Student: What is the target?

Tutor: A glycosyl hydrolase family 25 protein from Latilactobacillus, possibly just one domain of it.

Student: And the site?

Tutor: It combines strand residues near both ends of the chain with neighboring loops, several containing proline.

Student: Here is the target sequence: MLGLKVSQEDGYQDFQKLKKEDVQFVYLKATEGASYKDDYFDSNYSRAVGSGLQVGIYHYFSFDSTPEQQAAQLFKSVGQDSGNLPIMIYLEYYGQYQQKKPATKKTQKAVAQLIALINQHYQKDCLLGGTPAIVNRYRPAKGQYPLWQTTSAAPKATQTSGFWQYTLASPLPQQDRQATYQLAVFTGTKAQWRQVQKGTF

And the starting design, a 74-residue minibinder: MREEREERREELKELFENFGEIELAAVLHAMVQYAKESGKDPEETLEEMLEALDEEDREFAIERYKEIVREFRR

Predicted structure:
């Protein structure tokens, strides 16, 4: 399964055309931290669902906000528009945290709590997205959490099905156009994909 | 060095185990693009990938690689 990750920074996306070009899923940025909603989320969501793509949403995690504040922002902004795929929590070192990494145990607990709030609210599973280093550092100590690994080098296979975002900007394999996308592949079986389409792993 | 290469090959086999032609073509295209942008030889990365694929996927990857390289020569 080939798909992409999209936020307002990627501009307008023609999801019907992408579906014709063998794109099968999309992860749409919904929210960030405790106060931000992606400006394109409502339009992207409506157009992606209308195209017949498999749709997931993602929340960009803040180290500066409580999990309760972030969950409230997500629930308020998304409403019932959480897609059919599991909800991604995306981790990245931003600003000062590029140099001084957040404390491991505190952040693991915050991530675990955010997952629990999302699971309870939407009755759906979560996955953790980011580089291999950041997702492995901050994944909760207990349980298996499927990963979205952003890396150009082939990552290690996980014990559960997951995603590999293999590029920050590449054309589609069947396109001769110069447009580029944040492309990812699902690394599990067809049977596992059918389960993931129901919002669970 | 042999042990590290065998571990890497096994890791790649596990990752590629469930890939179909779409996933292989997508990943292969990105590998060639990265090598071209970095000034590296994409054939080294191709060899590593081929060692991790079964016979049918290897044949597909070789043919698709030739097509992709021709596209990037323009």
């Amino acid at each position: 399964m080939l798909g992409l990750k999209v936020s307002q920074e990627d501009g307008y996306q023609d999801f019907q055309k992408l579906k014709k070009e063998d794109v099968q899923f999309v992860y749409l940025k919904a929210t960030e931290g405790a106060s931000y909603k992606d400006d394109y989320f409502d339009s992207n969501y409506s157009r992606a669902v209308g195209s017949g793509l498999q749709v997931g949403i993602y929340h960009y995690f803040s180290f500066d906000s409580t999990p309760e504040q972030q969950a409230a922002q997500l629930f308020k902004s998304v409403g019932q528009d959480s897609g059919n795929l599991p909800i991604m929590i995306y981790l990245e070192y931003y600003g000062q945290y590029q140099q001084k990494k957040p404390a491991t145990k505190k952040t693991q607990k915050a991530v675990a709590q955010l997952i629990a709030l999302i699971n309870q609210h939407y009755q759906k599973d979560c996955l953790l997205g980011g580089t291999p280093a950041i997702v492995n550092r901050y994944r909760p100590a207990k349980g298996q959490y499927p990963l979205w690994q952003t890396t150009s080098a082939a990552p290690k296979a996980t014990q559960t099905s997951g995603f590999w975002q293999y590029t920050l900007a590449s054309p589609l394999p069947q396109q001769d156009r110069q447009a580029t996308y944040q492309l990812a592949v699902f690394t599990g079986t067809k049977a596992q994909w059918r389960q993931v389409q129901k919002g669970t792993f | 060095m042999r042990e590290e290469r065998e571990e890497r090959r096994e890791e790649l086999k596990e990752l590629f185990e469930n890939f179909g032609e779409i996933e292989l073509a997508a990943v292969l295209h990105a590998m060639v693009q990265y090598a071209k942008e970095s000034g590296k030889d994409p054939e080294e990365t191709l060899e590593e990938m081929l060692e991790a694929l079964d016979e049918e996927d290897r044949e597909f990857a070789i043919e698709r690689y030739k097509e992709i390289v021709r596209e990037f020569r323009r």

How are its variants judged?

Tutor: Each is compared with the parent, the best design so far. Structures and binding effects alike are computed, not measured, and reflect how a structure prediction model rates the interface. Mutated residues are always the binder's, and their contact partners the target's.

Student: Take L15T/N18T/I22Y. Leu15, in the first helix, rests against Ala154, Pro155, Trp164 and Thr187. Asn18 hydrogen-bonds to the Thr187 backbone, and Ile22, in the second helix, touches target Leu2 and Asp22.

Tutor: This variant is predicted to bind far worse, with no reliable placement on the target. Threonine may be too short and polar for Leu15's largely hydrophobic patch, but any of the three mutations could be responsible.

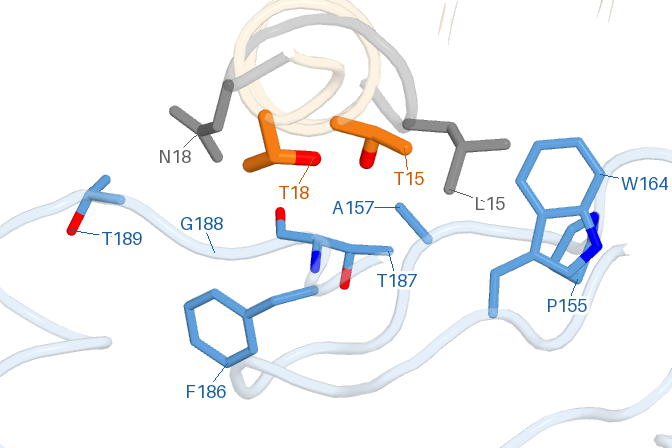
L15T/N18T overlaid on the parent's pose near target Trp164 and Thr187, with old side chains gray, new ones orange and target residues blue. Throughout, dashed lines are the polar contacts of just the one model drawn; the text follows the consensus of the predictions, so the two can differ.

Student: What about L15Q/A25V? Leu15 has those same partners, while Ala25 only grazes Pro173.

Tutor: It is much less likely to bind, by the model, which finds no convincing pose. Glutamine would bring a polar amide against tryptophan and proline, a plausible cost, though valine's added bulk may also matter.

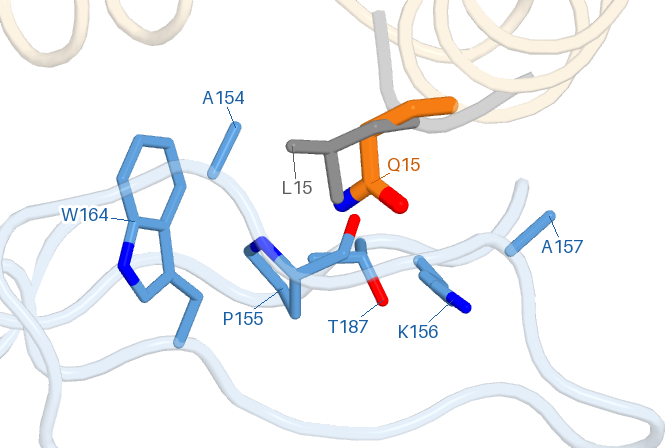
L15Q with target Ala154, Pro155, Trp164 and Thr187.

Student: L12S/L15M/N18R changes Leu15 and Asn18 again, plus Leu12, which brushes Ala154.

Tutor: The mutations are predicted to diminish binding sharply, leaving the pose uncertain. Methionine is hydrophobic, so the patch may need leucine's particular shape. Alternatively, losing Asn18's hydrogen bond or Leu12's bulk may do the damage.

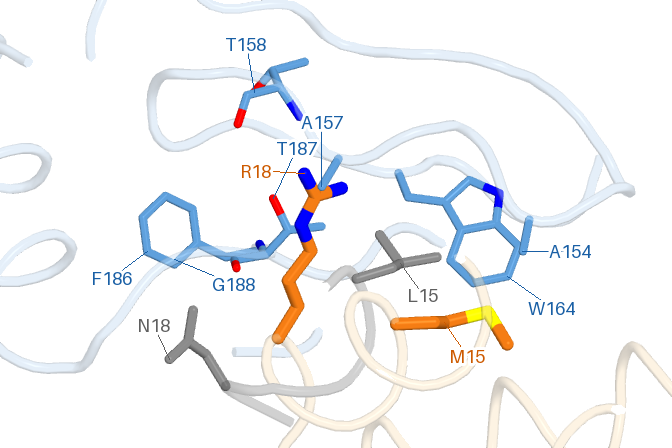
L15M/N18R overlaid on the parent's pose near target Ala154, Trp164 and Thr187.

Student: And E11Y/E23A/A25G? Glu11 forms a salt bridge with Lys156, Glu23 hydrogen-bonds to the Met1 backbone and touches Val185, and Ala25 lies by Pro173.

Tutor: That is predicted to be strongly deleterious, and no dependable pose emerges. Two polar anchors are removed and glycine can loosen a helix, so several explanations are possible.

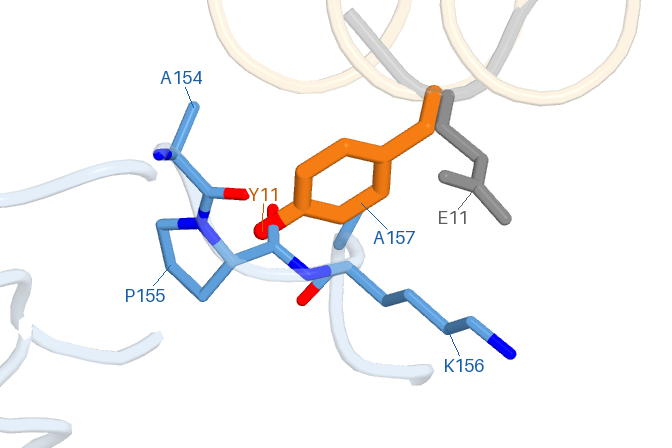
E11Y overlaid on the parent's pose near target Pro155 and Lys156.

Student: In A30G/R64E, Ala30 starts out against Tyr166, and Arg64, in the fourth helix, skims Pro173.

Tutor: The pair is predicted to boost binding, and this variant becomes the parent. Gly30 makes only faint contact with Tyr166 and Ser170, and Glu64 has no steady partner. However, binder Ala26 gains a backbone hydrogen bond to Tyr166, Val27 reaches Val185, and Tyr34 meets Ser152. Removing a methyl group may let the second helix settle better, though the charge reversal could contribute.

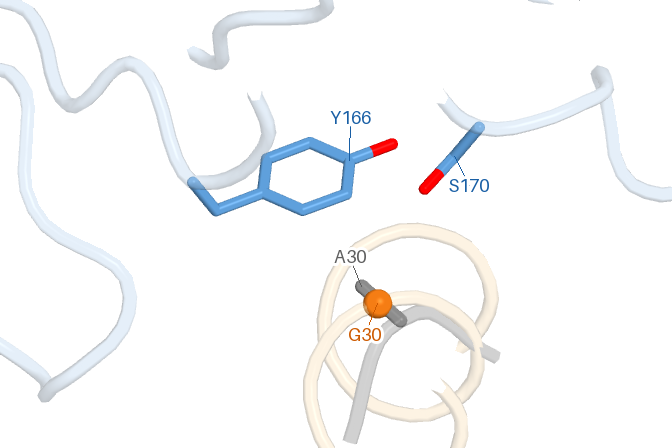
A30G with target Tyr166 and Ser170.

Student: How about H29M/Q33V/Y34D? His29 leans on Pro171, Gln33 hydrogen-bonds to Ser170 and the Ala169 backbone, and Tyr34 touches Ser152.

Tutor: By the model, it is more likely to bind, so all three are carried forward. Met29 spans Pro171 and Pro173, while Val33 and Asp34 make only glancing contacts. Binder Ala25 and Ala26 now sit against Pro173, although Ala26 loses its packing on Tyr166 and Val27 leaves Val185. A flexible, nonpolar side chain suits proline rings, and better packing there may outweigh the lost hydrogen bonds.

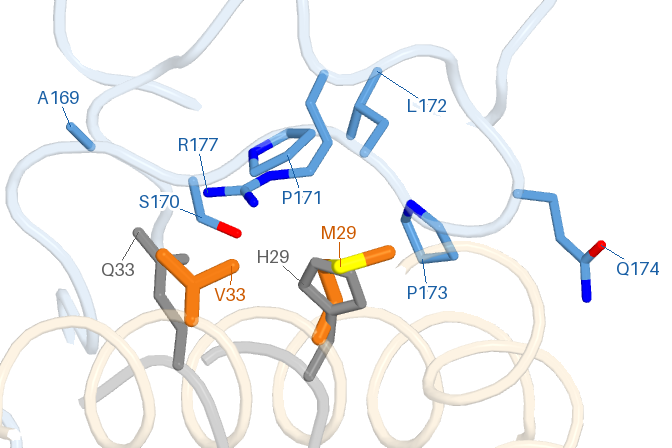
H29M/Q33V with target Ala169, Ser170, Pro171 and Pro173.

Student: Consider E11D/I22V/A26S. Glu11 touches Lys156, and Ile22 touches Leu2 and Asp22. Ala26 sits against Leu2 and Pro173, with its backbone bond to Tyr166.

Tutor: The set is predicted to be neutral, so the parent stays. Val22 and Ser26 preserve those contacts, Asp11 just brushes Lys156 and Ala157, and binder Val27 regains Val185. These modest changes in size seem to fit the available space.

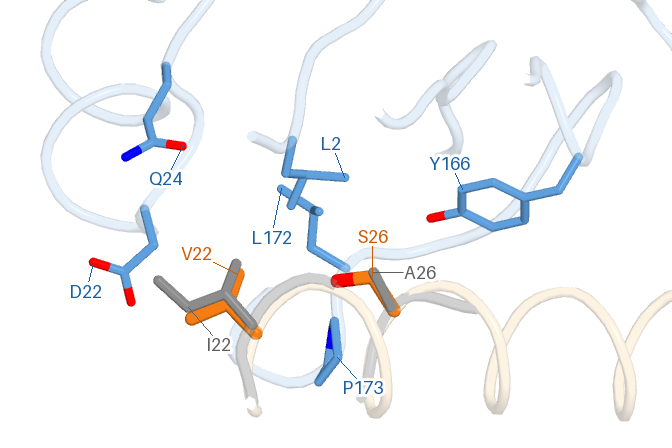
I22V/A26S with target Leu2, Asp22, Tyr166 and Pro173.

Student: What happens with F19L/A25Q/F72Y? Phe19, in the loop between the first two helices, contacts Trp164 and Val185. Ala25 contacts Pro173, and Phe72 contacts Arg177.

Tutor: The variant is predicted to bind worse. Gln25 and Tyr72 keep their partners, but Leu19 retains only Val185. Binder Phe16 picks up Trp164, while Ile22 loses Leu2. Looser hydrophobic packing may be the cost, but it cannot be pinned on one mutation.

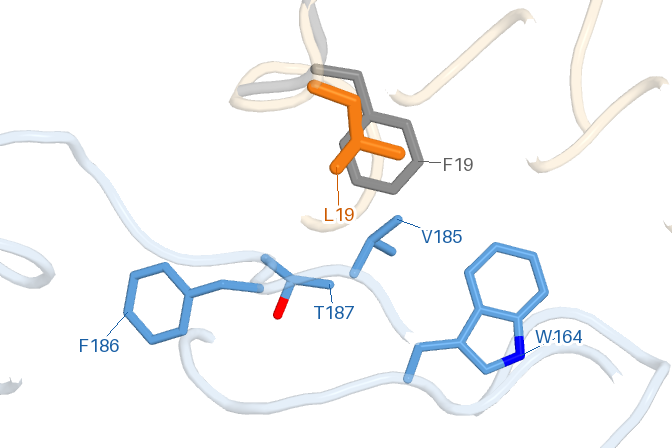
F19L with target Trp164 and Val185.

Student: F19Y/A26R alters Phe19, on Trp164 and Val185, and Ala26, between Leu2 and Pro173.

Tutor: These are predicted to destabilize the complex severely. Tyr19 loses Trp164. Arg26 keeps alanine's contacts and adds Leu172, plus a salt bridge and backbone hydrogen bond with target Glu21. Binder Met31 and Asp34 gain contacts too, but Leu15 and Asn18 both lose Thr187. The bulkier residues may lever the first helix away, at a price the new contacts do not repay.

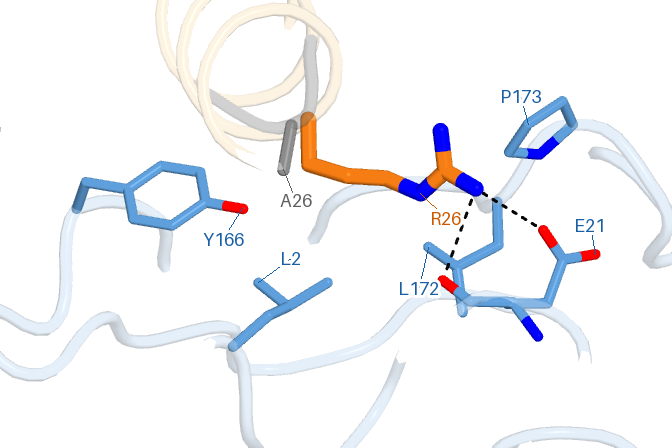
A26R with target Leu2, Glu21, Leu172 and Pro173.

Student: And I22V/A26S alone, at the two positions touching Leu2?

Tutor: Predicted binding is essentially unchanged, and the parent is kept. Both residues hold their contacts, including the backbone bond to Tyr166. Since the outcome is the same with or without E11D, that mutation appears neutral here too.

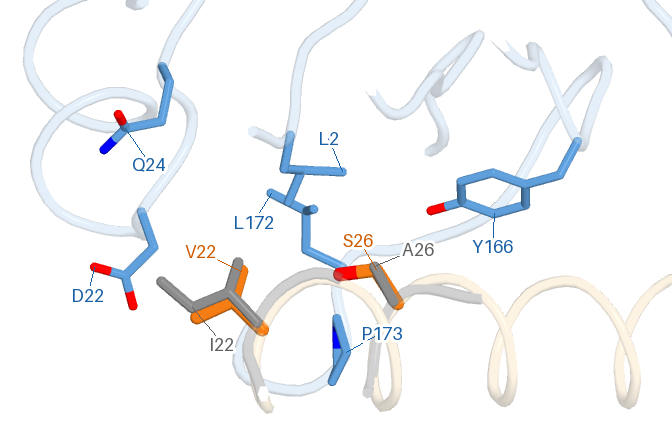
I22V/A26S with target Leu2, Asp22, Leu172 and Pro173.

Student: Take R8K/A26R/M29V. Arg8 hydrogen-bonds to the Ala154 backbone, Ala26 adjoins Leu2 and Pro173, and Met29 covers both Pro171 and Pro173.

Tutor: This is far less likely to bind, by the model. Lys8 has no lasting contact, Val29 merely grazes Ser170, and Arg26 again pairs with Glu21. The binder shifts, making some new contacts, but its Ile22, Ala25 and Phe72 lose Leu2, Pro173 and Arg177, respectively. Arginine probably crowds the interface, and valine looks too short to cover the prolines.

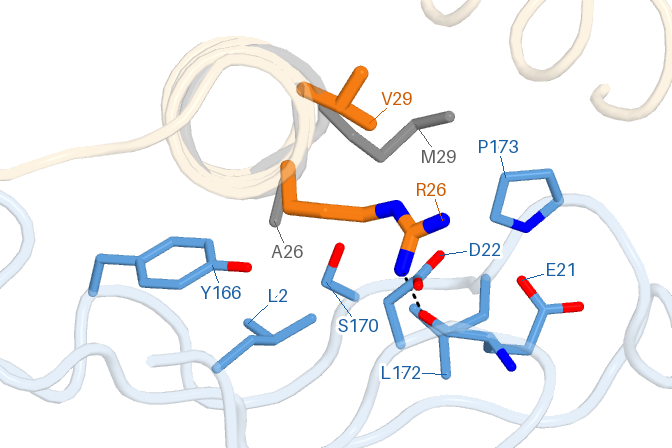
A26R/M29V with target Glu21, Ser170, Leu172 and Pro173.

Student: What of L12V/A26L? Leu12 is lightly in touch with Ala154, and Ala26 with its partners Leu2, Pro173 and Tyr166 is changed again.

Tutor: It is predicted to diminish binding greatly, and the model cannot settle on a pose. With serine tolerated at position 26, and both arginine and leucine appearing in poor variants, limited room there is a reasonable inference.

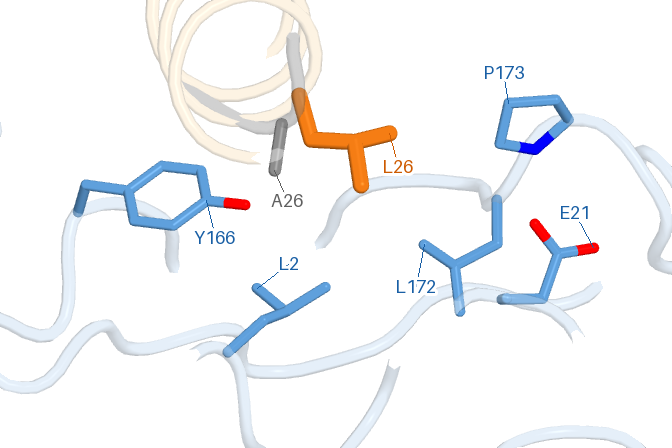
A26L with target Leu2, Tyr166 and Pro173.

Student: In R8Q/L12V/F19M, the original residues give a hydrogen bond to Ala154, a light touch on Ala154, and packing against Trp164 and Val185, respectively.

Tutor: The effect is predicted to be neutral, leaving the parent in place. Met19 keeps both partners, Gln8 touches Lys156, and Val12 touches Ala154 and Lys156. Binder Glu11 loses Lys156, but Glu48 forms a salt bridge with it, and Phe16 gains Ala154 and Trp164. So position 19 apparently need not be aromatic. Valine's tolerance here also points to A26L as the previous variant's problem.

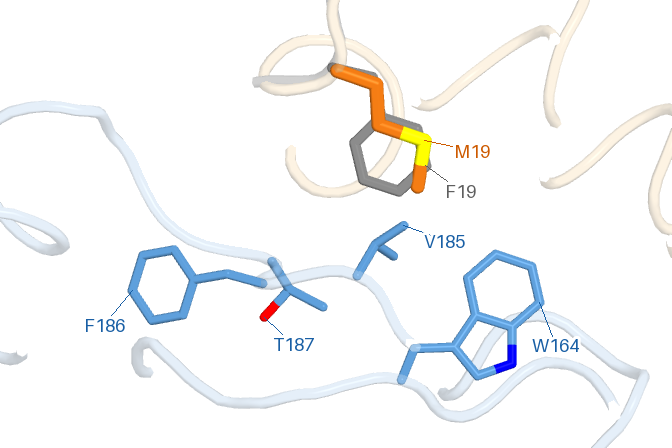
F19M with target Trp164 and Val185.

Student: How does E14I/F19Y/E23D fare? Glu14 has no steady partner, Phe19 has its usual two, and Glu23 hydrogen-bonds to the Met1 backbone while touching Met1 and Val185.

Tutor: It is predicted to be highly deleterious, with no trustworthy pose. Aspartate may fall short of Met1, and tyrosine's hydroxyl may suit the nonpolar surface poorly, but neither is isolated.

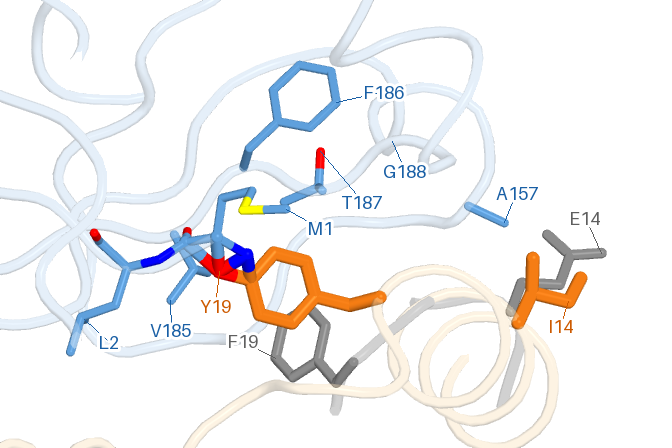
E14I/F19Y with target Ala157, Val185 and Thr187.

Student: What about E11D/E14A/E71R? Glu11 lies against Lys156, while Glu14 and Glu71 make no consistent target contact.

Tutor: This variant is predicted to stabilize the complex and becomes the parent. Arg71, in the fourth helix, hydrogen-bonds to the backbones of Leu172, Pro173 and Gln175. Asp11 keeps Lys156 and bonds to the backbone of Ala157, which Ala14 brushes. Binder Leu12 and Val27 gain packing, while Arg8 loses its hydrogen bond and Phe72 leaves Arg177. Arginine's reach and multiple donors suit exposed backbone carbonyls, making it the likeliest contributor, though the mutations come together.

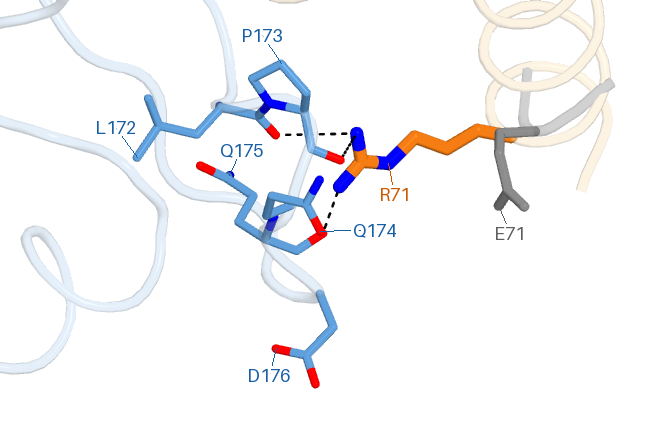
E71R with target Leu172, Pro173 and Gln175.

Student: Consider F19L/I22V. In this parent Phe19 contacts only Val185, and Ile22 contacts Leu2 and Asp22.

Tutor: It is predicted to bind about as well, so neither mutation is adopted. Leu19 holds Val185, and Val22 keeps Asp22 but loses Leu2. The earlier setback with F19L may therefore reflect its companion mutations, or a parent in which Phe19 still reached Trp164.

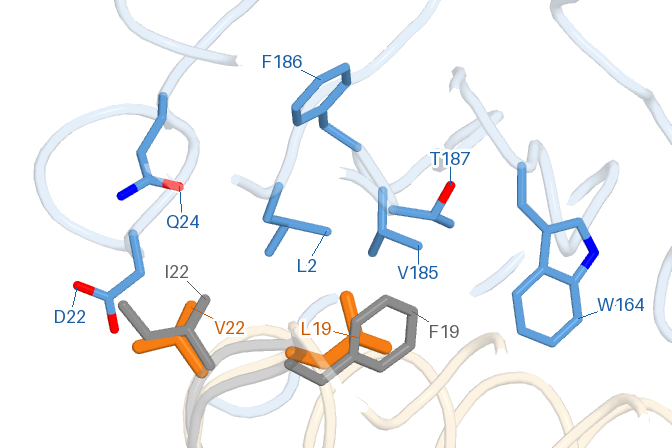
F19L/I22V with target Leu2, Asp22 and Val185.

Student: And M29Q/P42L/L53V? Met29 lies across Pro171 and Pro173, whereas Pro42, in the third helix, and Leu53, in a loop, have no steady target contact.

Tutor: The variant is predicted to bind much worse. Gln29 trades proline packing for hydrogen bonds to the Pro171 and Leu172 backbones, and binder Arg71 loses its bonds to Leu172 and Gln175. The amide may compete with arginine for this loop. Leu42 and Val53 remain off the interface but could disturb the binder's fold.

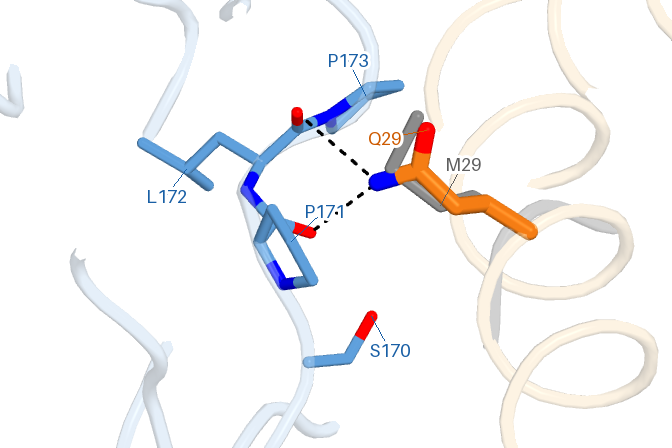
M29Q with target Pro171, Leu172 and Pro173.

Student: Which design is best overall?

Tutor: The one carrying E11D/E14A/H29M/A30G/Q33V/Y34D/R64E/E71R, which is predicted to bind far better than the start, with a confidently modelled interface: MREEREERREDLKALFENFGEIELAAVLMGMVVDAKESGKDPEETLEEMLEALDEEDREFAIEEYKEIVRRFRR

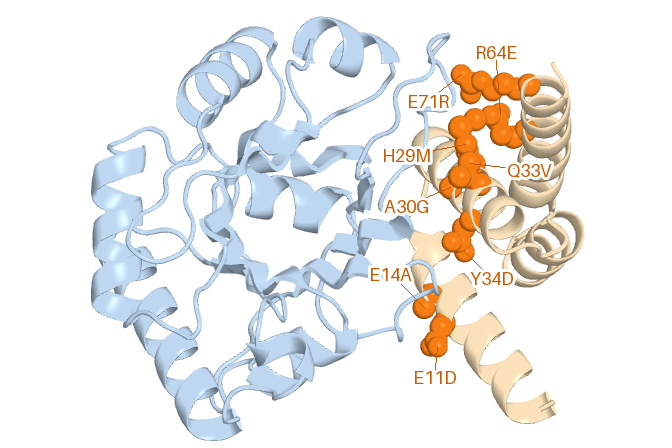
The final complex, with the target pale blue, the binder pale orange and side chains that differ from the start as orange spheres.

Student: So what does this target want from a binder?

Tutor: The predictions favor a hydrophobic center: binder Leu15 against target Pro155 and Trp164, Val27 against Trp164, Tyr166 and Val185, and Met29 across Pro171 and Pro173. Position 19 accepts phenylalanine, methionine or, in the final parent, leucine, and position 22 accepts isoleucine or valine. Small residues suit the second helix's close approach, with alanine at 25, alanine or serine at 26, and glycine at 30.

Around that center, they favor polar side chains that reach the target's backbone: binder Asp11 to Ala157, Asn18 to Thr187, Glu23 to Met1, and Arg71 to Leu172, Pro173 and Gln175. Binder Glu7 adds a salt bridge with Lys156.

They disfavor bulk at 26, tyrosine at 19, valine or glutamine at 29, and replacing Leu15, Asn18 or Glu23, although each warning rests on variants with several mutations.